# Refining a minibinder against a DUF6285 protein

The target is a DUF6285 domain-containing protein from Pseudomonadota.

Target sequence: MLDQPRGTDILTAVSWLLRETLMPLLSANAAFQARVAANAIDLVAREISFGETVEREALARLQALLGRDGALEDLEAELSGRIRRGELDLQSPGLADHLWQTTLDKMKIDQPTYASYRRTLEARAGQQQPQKED

Starting binder: NRLEKIIAARTLKNYLMILFVFPDYLSEEEKEEIKEDIKDLLKEYFGISLDEFIKIAKKVAGIDDGDDDDDDDDDIKELAEFFVEDGVLLKILA

The two are predicted to dock like this:
Amino acid sequence: MLDQPRGTDILTAVSWLLRETLMPLLSANAAFQARVAANAIDLVAREISFGETVEREALARLQALLGRDGALEDLEAELSGRIRRGELDLQSPGLADHLWQTTLDKMKIDQPTYASYRRTLEARAGQQQPQKED
Amino acid sequence: NRLEKIIAARTLKNYLMILFVFPDYLSEEEKEEIKEDIKDLLKEYFGISLDEFIKIAKKVAGIDDGDDDDDDDDDIKELAEFFVEDGVLLKILA
């Protein structure tokens, strides 16, 4: 198995180096490019850190939705195929919930500075559940 | 640069999923805001409008029978392939 510090700790340290040491020494345009690189490194660190949980939970939803076990990649391919063929749609039990949760999980990794918009979307998803259905 | 385009592509896919698949979770103001963000990202990083992107995505997906493709920009093709990969967005384009 791989040693400590883990790769995500190394990525975080590189991101810190770019922001704290290199950006103050660079021209404005170069500093901007360093910040873009640091942001991308942080994205990858989040993907590695959250990926197992995100994928485990997605797999569980897919297994329930599709009614079988399988590797995540295989179940995702089956889901995509069934949607394309019209065998599943947003009215199918569990599909909309799976797609929404997957989108929120991707946003936690991809756009963490999006917190206010994300809080809004998550609050609405929660409200959806308790709504009176008049 | 290329790194910005990669990040923008992932952001675009998330935003397009929300706008087109889950619009009922958004107020009208929120829909307009995310649509403007999508347009800004497409223009800034890919040089196209949303309408142009949708046409390219339909051709990549095989929905539009017009043979495309001189869209020449490999980055835009890659974005469109990424966009339709799930089947859900493909179905909505149809």

All structures and effects described here are computed, and none is measured experimentally.

## 1. Positions 7, 15 and 18

The first mutant, I7→M + Y15→P + I18→K, comes out behind the starting binder in the prediction, so the starting binder remains the baseline. M7 reaches more of the target, but P15 only grazes target M107 and Y114, K18 loses target M107, and the pose shifts. Proline may disrupt the binder's first helix, and lysine probably suits the largely nonpolar patch around target W100 poorly.

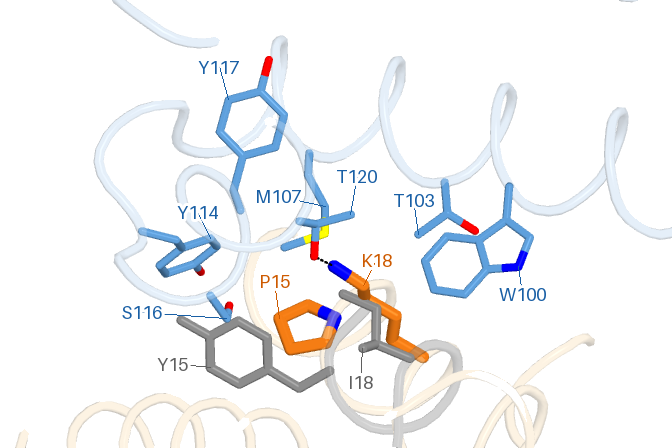
I18→K and Y15→P near target W100, M107 and Y114, with old side chains gray, new ones orange and target residues blue. These views use one predicted model apiece and draw its polar contacts as dashes; some don't hold up in repeat predictions, and the text doesn't count them.

## 2. Positions 4 and 26

With E4→T + L26→Q, the predicted effect is neutral and the baseline stays. T4 keeps target V36 but gives up F32, while Q26, in a loop, gains a hydrogen bond to target T120. Either these changes matter little or they cancel.

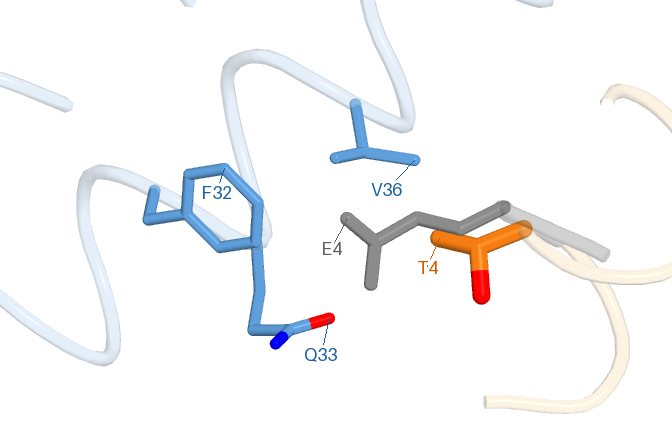
E4→T beside target F32, Q33 and V36.

## 3. Positions 15, 22 and 80

Y15→F + F22→R + A80→F is expected to be a stronger binder and becomes the baseline. F15 rests on target M107 and Y114 as the tyrosine did, and F80 makes no lasting contact. In the loop after the first helix, R22 retains target W100 and trades A96 and L99 for a salt bridge to D97. Binder V21 now covers the vacated pair. The salt bridge is a plausible source of the gain, though it is not tested alone.

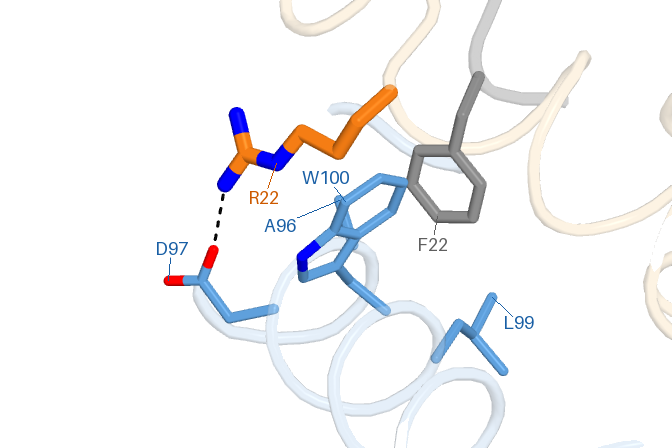
F22→R among target A96, D97, L99 and W100.

## 4. Positions 15 and 61

F15→L + A61→K comes out level in the prediction and is not kept. L15 holds target Y114 but loses M107, and K61, in the third helix, only brushes target R84. A smaller hydrophobic side chain appears tolerable at position 15.

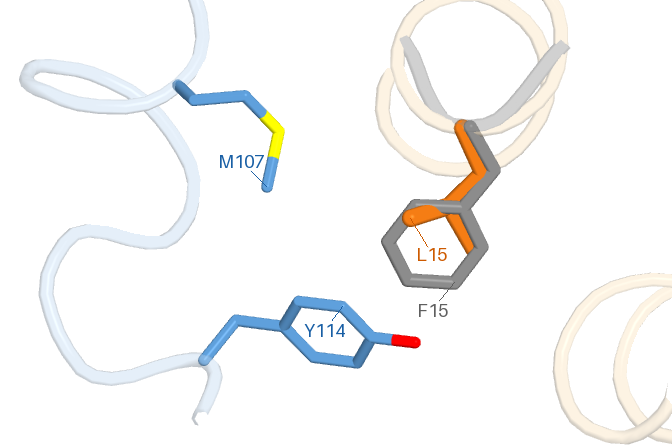
F15→L next to target M107 and Y114.

## 5. Positions 14, 20 and 25

The predicted effect of N14→R + F20→Y + Y25→F is negative, and the baseline stands. N14 hydrogen-bonds to target D110 and Q111. Arginine forms a salt bridge with D110, but loses Q111 and brings positive charge close to target K106. F25 keeps target W100 but loses R124, while position 20 remains marginal. The new salt bridge may not repay these costs.

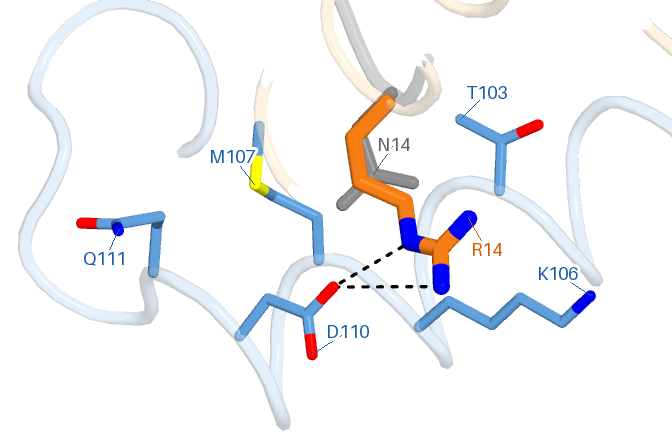
N14→R with target K106, M107, D110 and Q111.

## 6. Positions 4, 11 and 22

E4→V + T11→L + R22→L falls far behind in the prediction and is discarded. L11 cannot make threonine's hydrogen bond to target Q111, and L22 exchanges the bridge to target D97 for packing on L99. V4 loses target F32, and the pose shifts. Since the F32 contact seems dispensable in mutant 2, the lost polar pairings are the likelier cause.

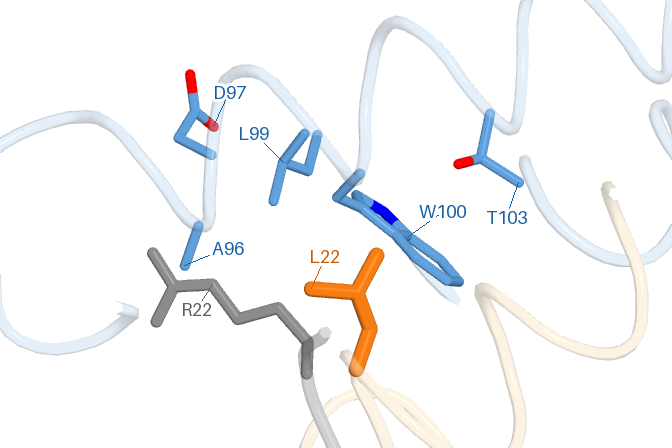
R22→L near target D97, L99 and W100.

## 7. Positions 18, 33 and 91

For I18→G + E33→P + K91→L, the predicted effect is strongly negative, so nothing carries forward. The complex cannot be modelled reliably, leaving the new contacts unknown. Glycine removes the side chain that lay against target W100 and T103, while proline removes a salt bridge to target R119 and may distort the second helix. K91 had no stable contact to lose.

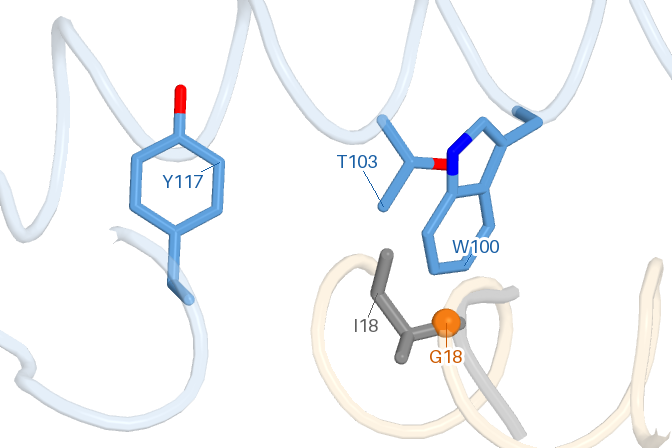
I18→G with target W100, T103 and Y117.

## 8. Positions 10, 26 and 61

R10→G + L26→M + A61→G is expected to be a much weaker binder and is dropped. Its placement on the target is too uncertain to interpret. In the baseline, R10 bridges target E47 and D110, whereas L26 and A61 contribute little contact. Losing the arginine is the leading suspect, although both glycines could also loosen their helices.

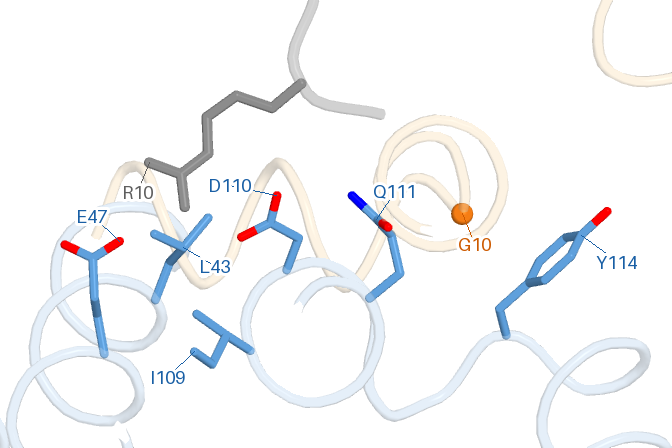
R10→G near target E47 and D110, with the mutant superimposed on the baseline's pose.

## 9. Positions 4, 14 and 34

In the prediction, E4→P + N14→P + I34→F comes out behind, leaving the baseline in place. F34 gains packing on target M107, S116, Y117 and T120. However, P14 forfeits the hydrogen bonds to target D110 and Q111, and P4 loses target F32. Proline also lacks the backbone NH that a helix relies on, so damage to the first helix may outweigh the added surface.

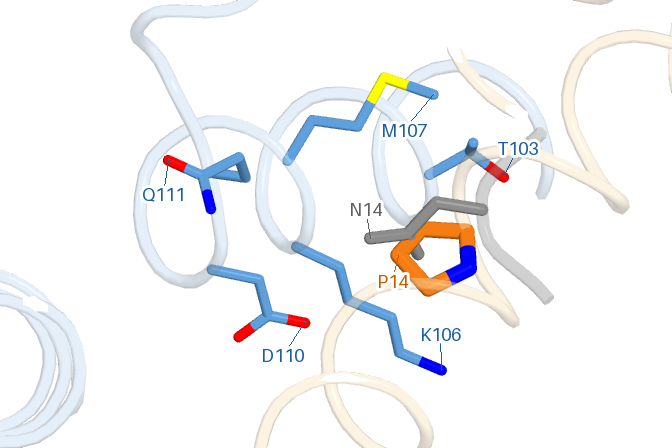
N14→P beside target M107, D110 and Q111.

## 10. Positions 30 and 37

E30→P + D37→G has a negative predicted effect and is set aside. Position 30 hardly meets the target before or after, but G37 loses aspartate's hydrogen bond and packing with target Y114. That loss may be compounded by placing two poor helix formers in the second helix.

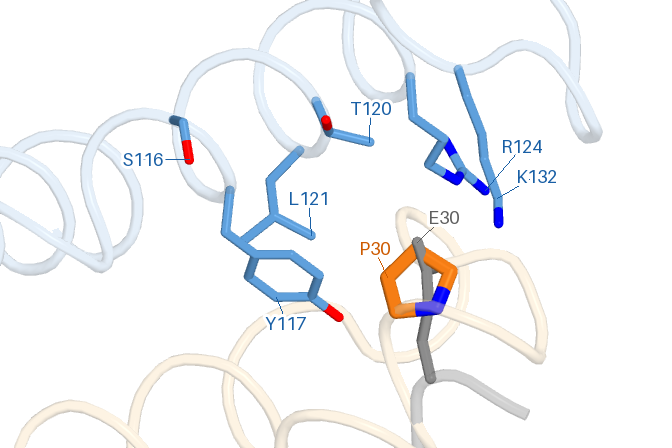
E30→P near target T120, L121 and R124.

## 11. Positions 3, 17 and 18

A much weaker binder is expected from L3→W + M17→T + I18→W, and the baseline holds. W18 extends to target L104, S116, Y117 and T120, yet T17 loses target L99 and scarcely reaches T103. W3 swaps target A40 for A37. The bulky rings may fit poorly, or the loss of methionine may dominate. Touching more residues does not ensure a better prediction.

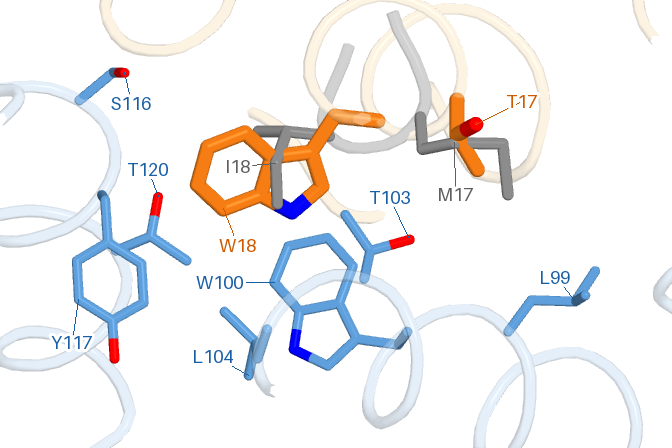
I18→W and M17→T among target L99, W100, T103 and Y117.

## 12. Positions 18 and 88

I18→M + V88→I comes out ahead in the prediction and is the new baseline. M18 keeps target W100 and T103 and adds M107 and Y117, while binder E33 gains a hydrogen bond to target S116. Position 88 has no lasting contact either way. Methionine therefore seems the likelier contributor, offering nonpolar reach without lysine's charge or tryptophan's bulk.

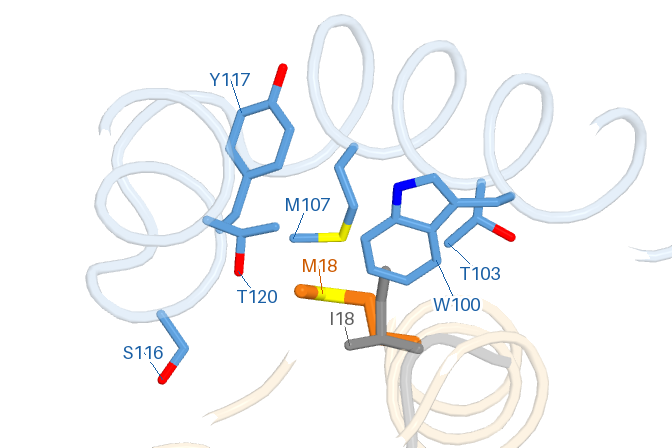
I18→M with target W100, T103, M107 and Y117.

## 13. Positions 3, 7 and 80

The prediction puts L3→A + I7→R + F80→I behind the baseline, which is retained. A3 loses target V36 and A40, and I80 loses the packing on target L90 and L99 that F80 shows in this baseline. R7 leaves target A40 for L43 and a hydrogen bond to Q111, while binder T11 loses its own bond to Q111. The result probably reflects hydrophobic packing given up for little net polar gain.

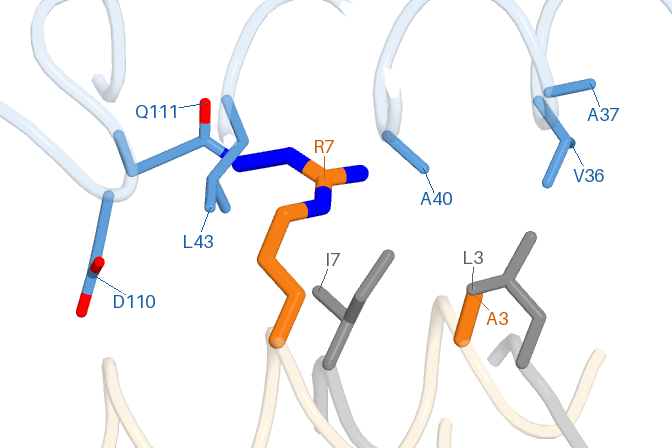
I7→R and L3→A near target V36, A40, L43 and Q111.

## 14. Positions 7, 15 and 85

I7→V + F15→H + E85→D is expected to be a weaker binder and is not adopted. V7 no longer reaches target A40. H15 hydrogen-bonds to target Y114 but loses M107, and D85 preserves a salt bridge to target R84. Leucine at 15 also loses M107 without an evident penalty, so histidine's polarity or the shorter residue 7 is the likelier problem.

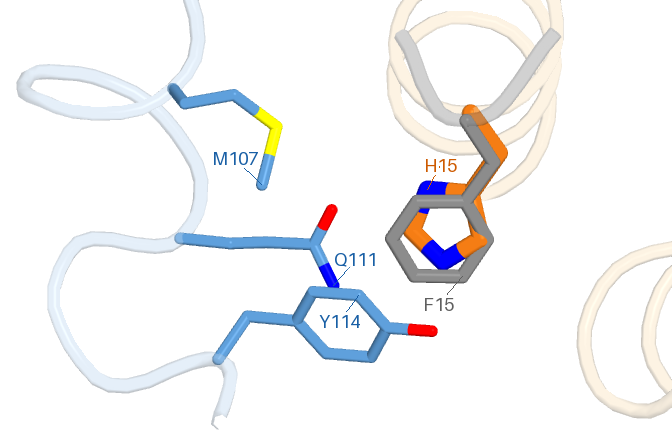
F15→H beside target M107, Q111 and Y114.

## 15. Positions 84, 91 and 93

The predicted effect of V84→E + K91→L + L93→V is strongly positive, making this the baseline. In the fourth helix, E84 replaces glancing contacts with a salt bridge and a backbone hydrogen bond to target R84. In the fifth, L91 gains packing on target I83, D89 and L90, while V93 stays out of contact. Charge pairing and hydrophobic packing probably work together here. K91→L also appears in mutant 7, where its companions presumably mask any benefit.

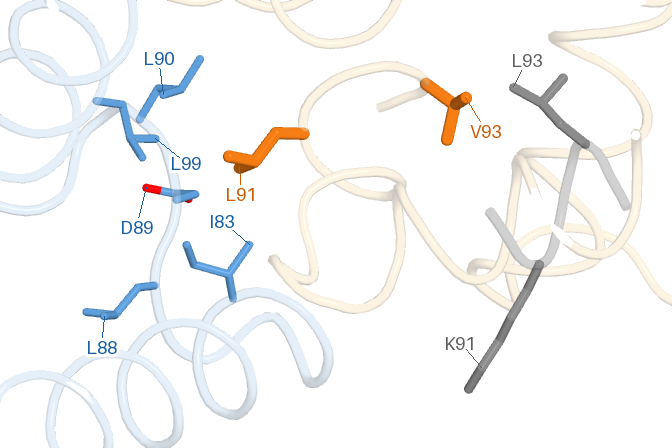
K91→L and L93→V near target I83, D89 and L90, with the previous binder superimposed on the new pose.

## 16. Positions 11 and 13

T11→Q + K13→R comes out behind in the prediction, and the baseline is unchanged. Q11 still touches target Q111 but no longer hydrogen-bonds to it, and R13 keeps a positive charge near target K106. Farther away, binder E84 loses its salt bridge. Threonine's short reach may position its hydroxyl better than glutamine can place its amide.

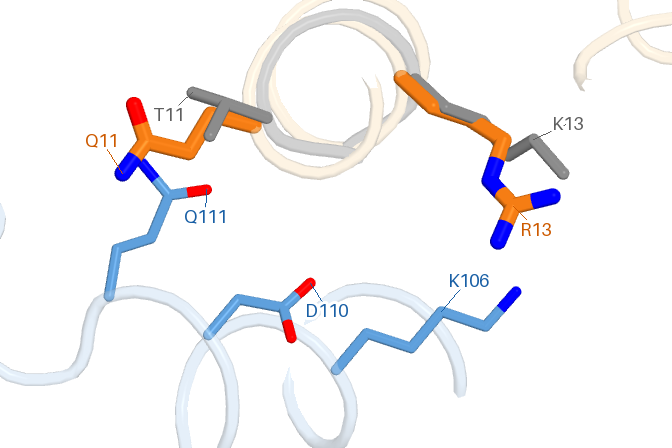
T11→Q and K13→R with target K106, D110 and Q111.

## 17. Positions 11 and 25

With T11→E + Y25→E, a weaker binder is expected, so neither replacement is kept. E11 leaves target Q111 for P112, and binder N14 loses its hydrogen bond to target D110. E25 still touches target W100, though without an aromatic ring. Both glutamates may be unwelcome on a surface carrying the target's acidic D97 and D110.

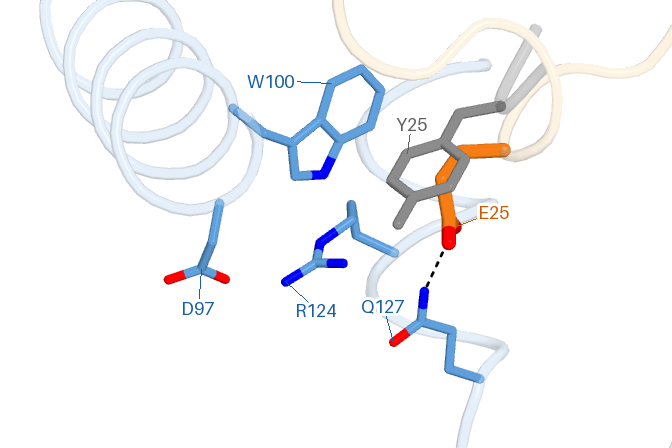
Y25→E near target D97, W100 and R124.

## 18. Positions 13, 17 and 25

For K13→R + M17→G + Y25→E, the predicted effect is negative and the baseline remains. G17 gives up methionine's packing on target L99 and T103, R13 still sits near the like-charged target K106, and E25 stays against target W100. Binder E84 also loses its bonds to target R84. As in mutant 11, shortening residue 17 may leave a gap.

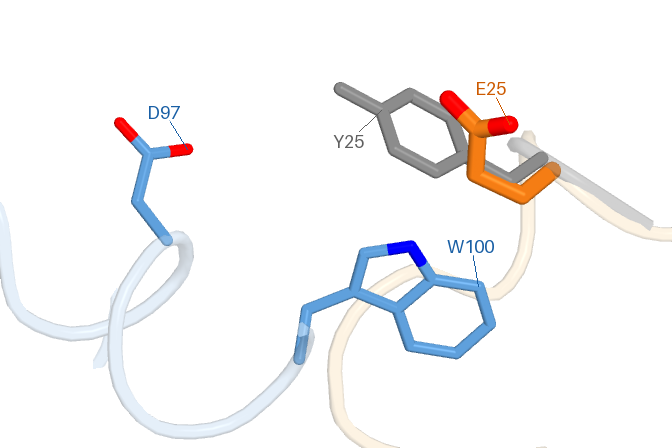
Y25→E beside target D97 and W100.

## 19. Positions 22 and 86

R22→E + D86→W comes out far behind in the prediction and is rejected. E22 keeps target W100, but now offers the acidic D97 a like charge in place of a partner. W86 loses aspartate's salt bridge to target K106 and its backbone hydrogen bond to S80. Either loss could matter, and mutant 6 also points to the value of R22.

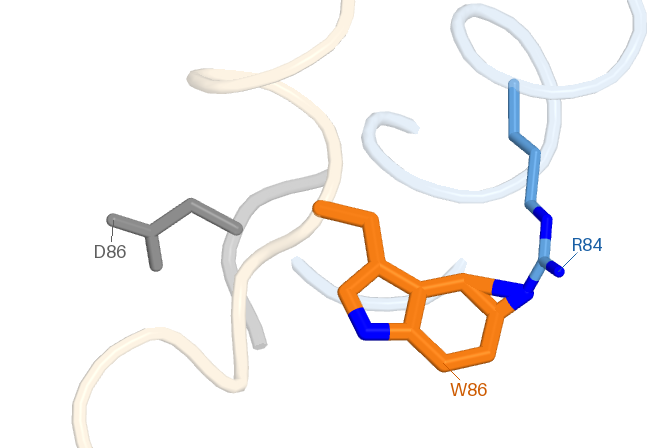
D86→W near target R84, with the baseline binder superimposed on the new pose.

## What this target wants

The best design is mutant 15, which has a confidently modelled interface and is expected to be a much stronger binder than the starting one. It carries Y15→F + I18→M + F22→R + A80→F + V84→E + V88→I + K91→L + L93→V.

Final binder: NRLEKIIAARTLKNFLMMLFVRPDYLSEEEKEEIKEDIKDLLKEYFGISLDEFIKIAKKVAGIDDGDDDDDDDDDIKELFEFFEEDGILLLIVA

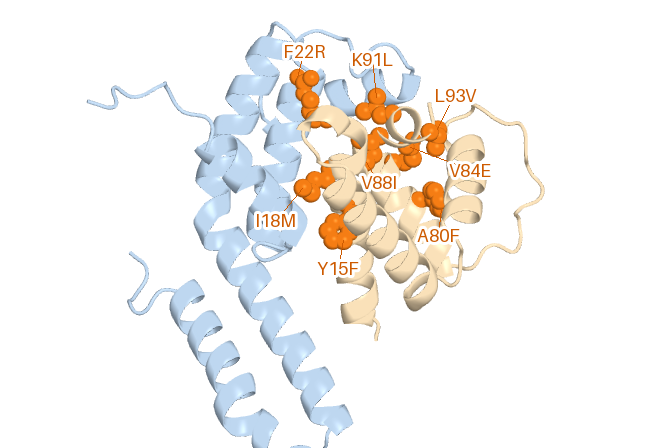
The final complex, with the target pale blue, the binder pale orange and side chains that differ from the start as orange spheres.

Because the replacements come in groups, preferences at single positions are inferences. The predictions favor a hydrophobic face on the binder's first helix: L3 and I7 against target A40, phenylalanine or leucine at 15 against target Y114, and M17, M18 and V21 over the patch formed by target L99, W100, T103 and M107. Binder Y25 adds a ring against W100, and L91 covers target I83 and L90.

Around this packing, they favor matched polar partners. Binder R10 pairs with target E47 and D110, and binder R22 with target D97. The binder's acidic E84 and D86 meet target R84 and K106. Short polar side chains supply hydrogen bonds, from binder T11 and N14 to target Q111 and from binder D37 to target Y114.

The predictions disfavor proline or glycine in the contacting helices, shortening residue 17, lysine or tryptophan at 18, an acid at 22 or 25, and larger side chains that break the hydrogen bonds at 11 and 14.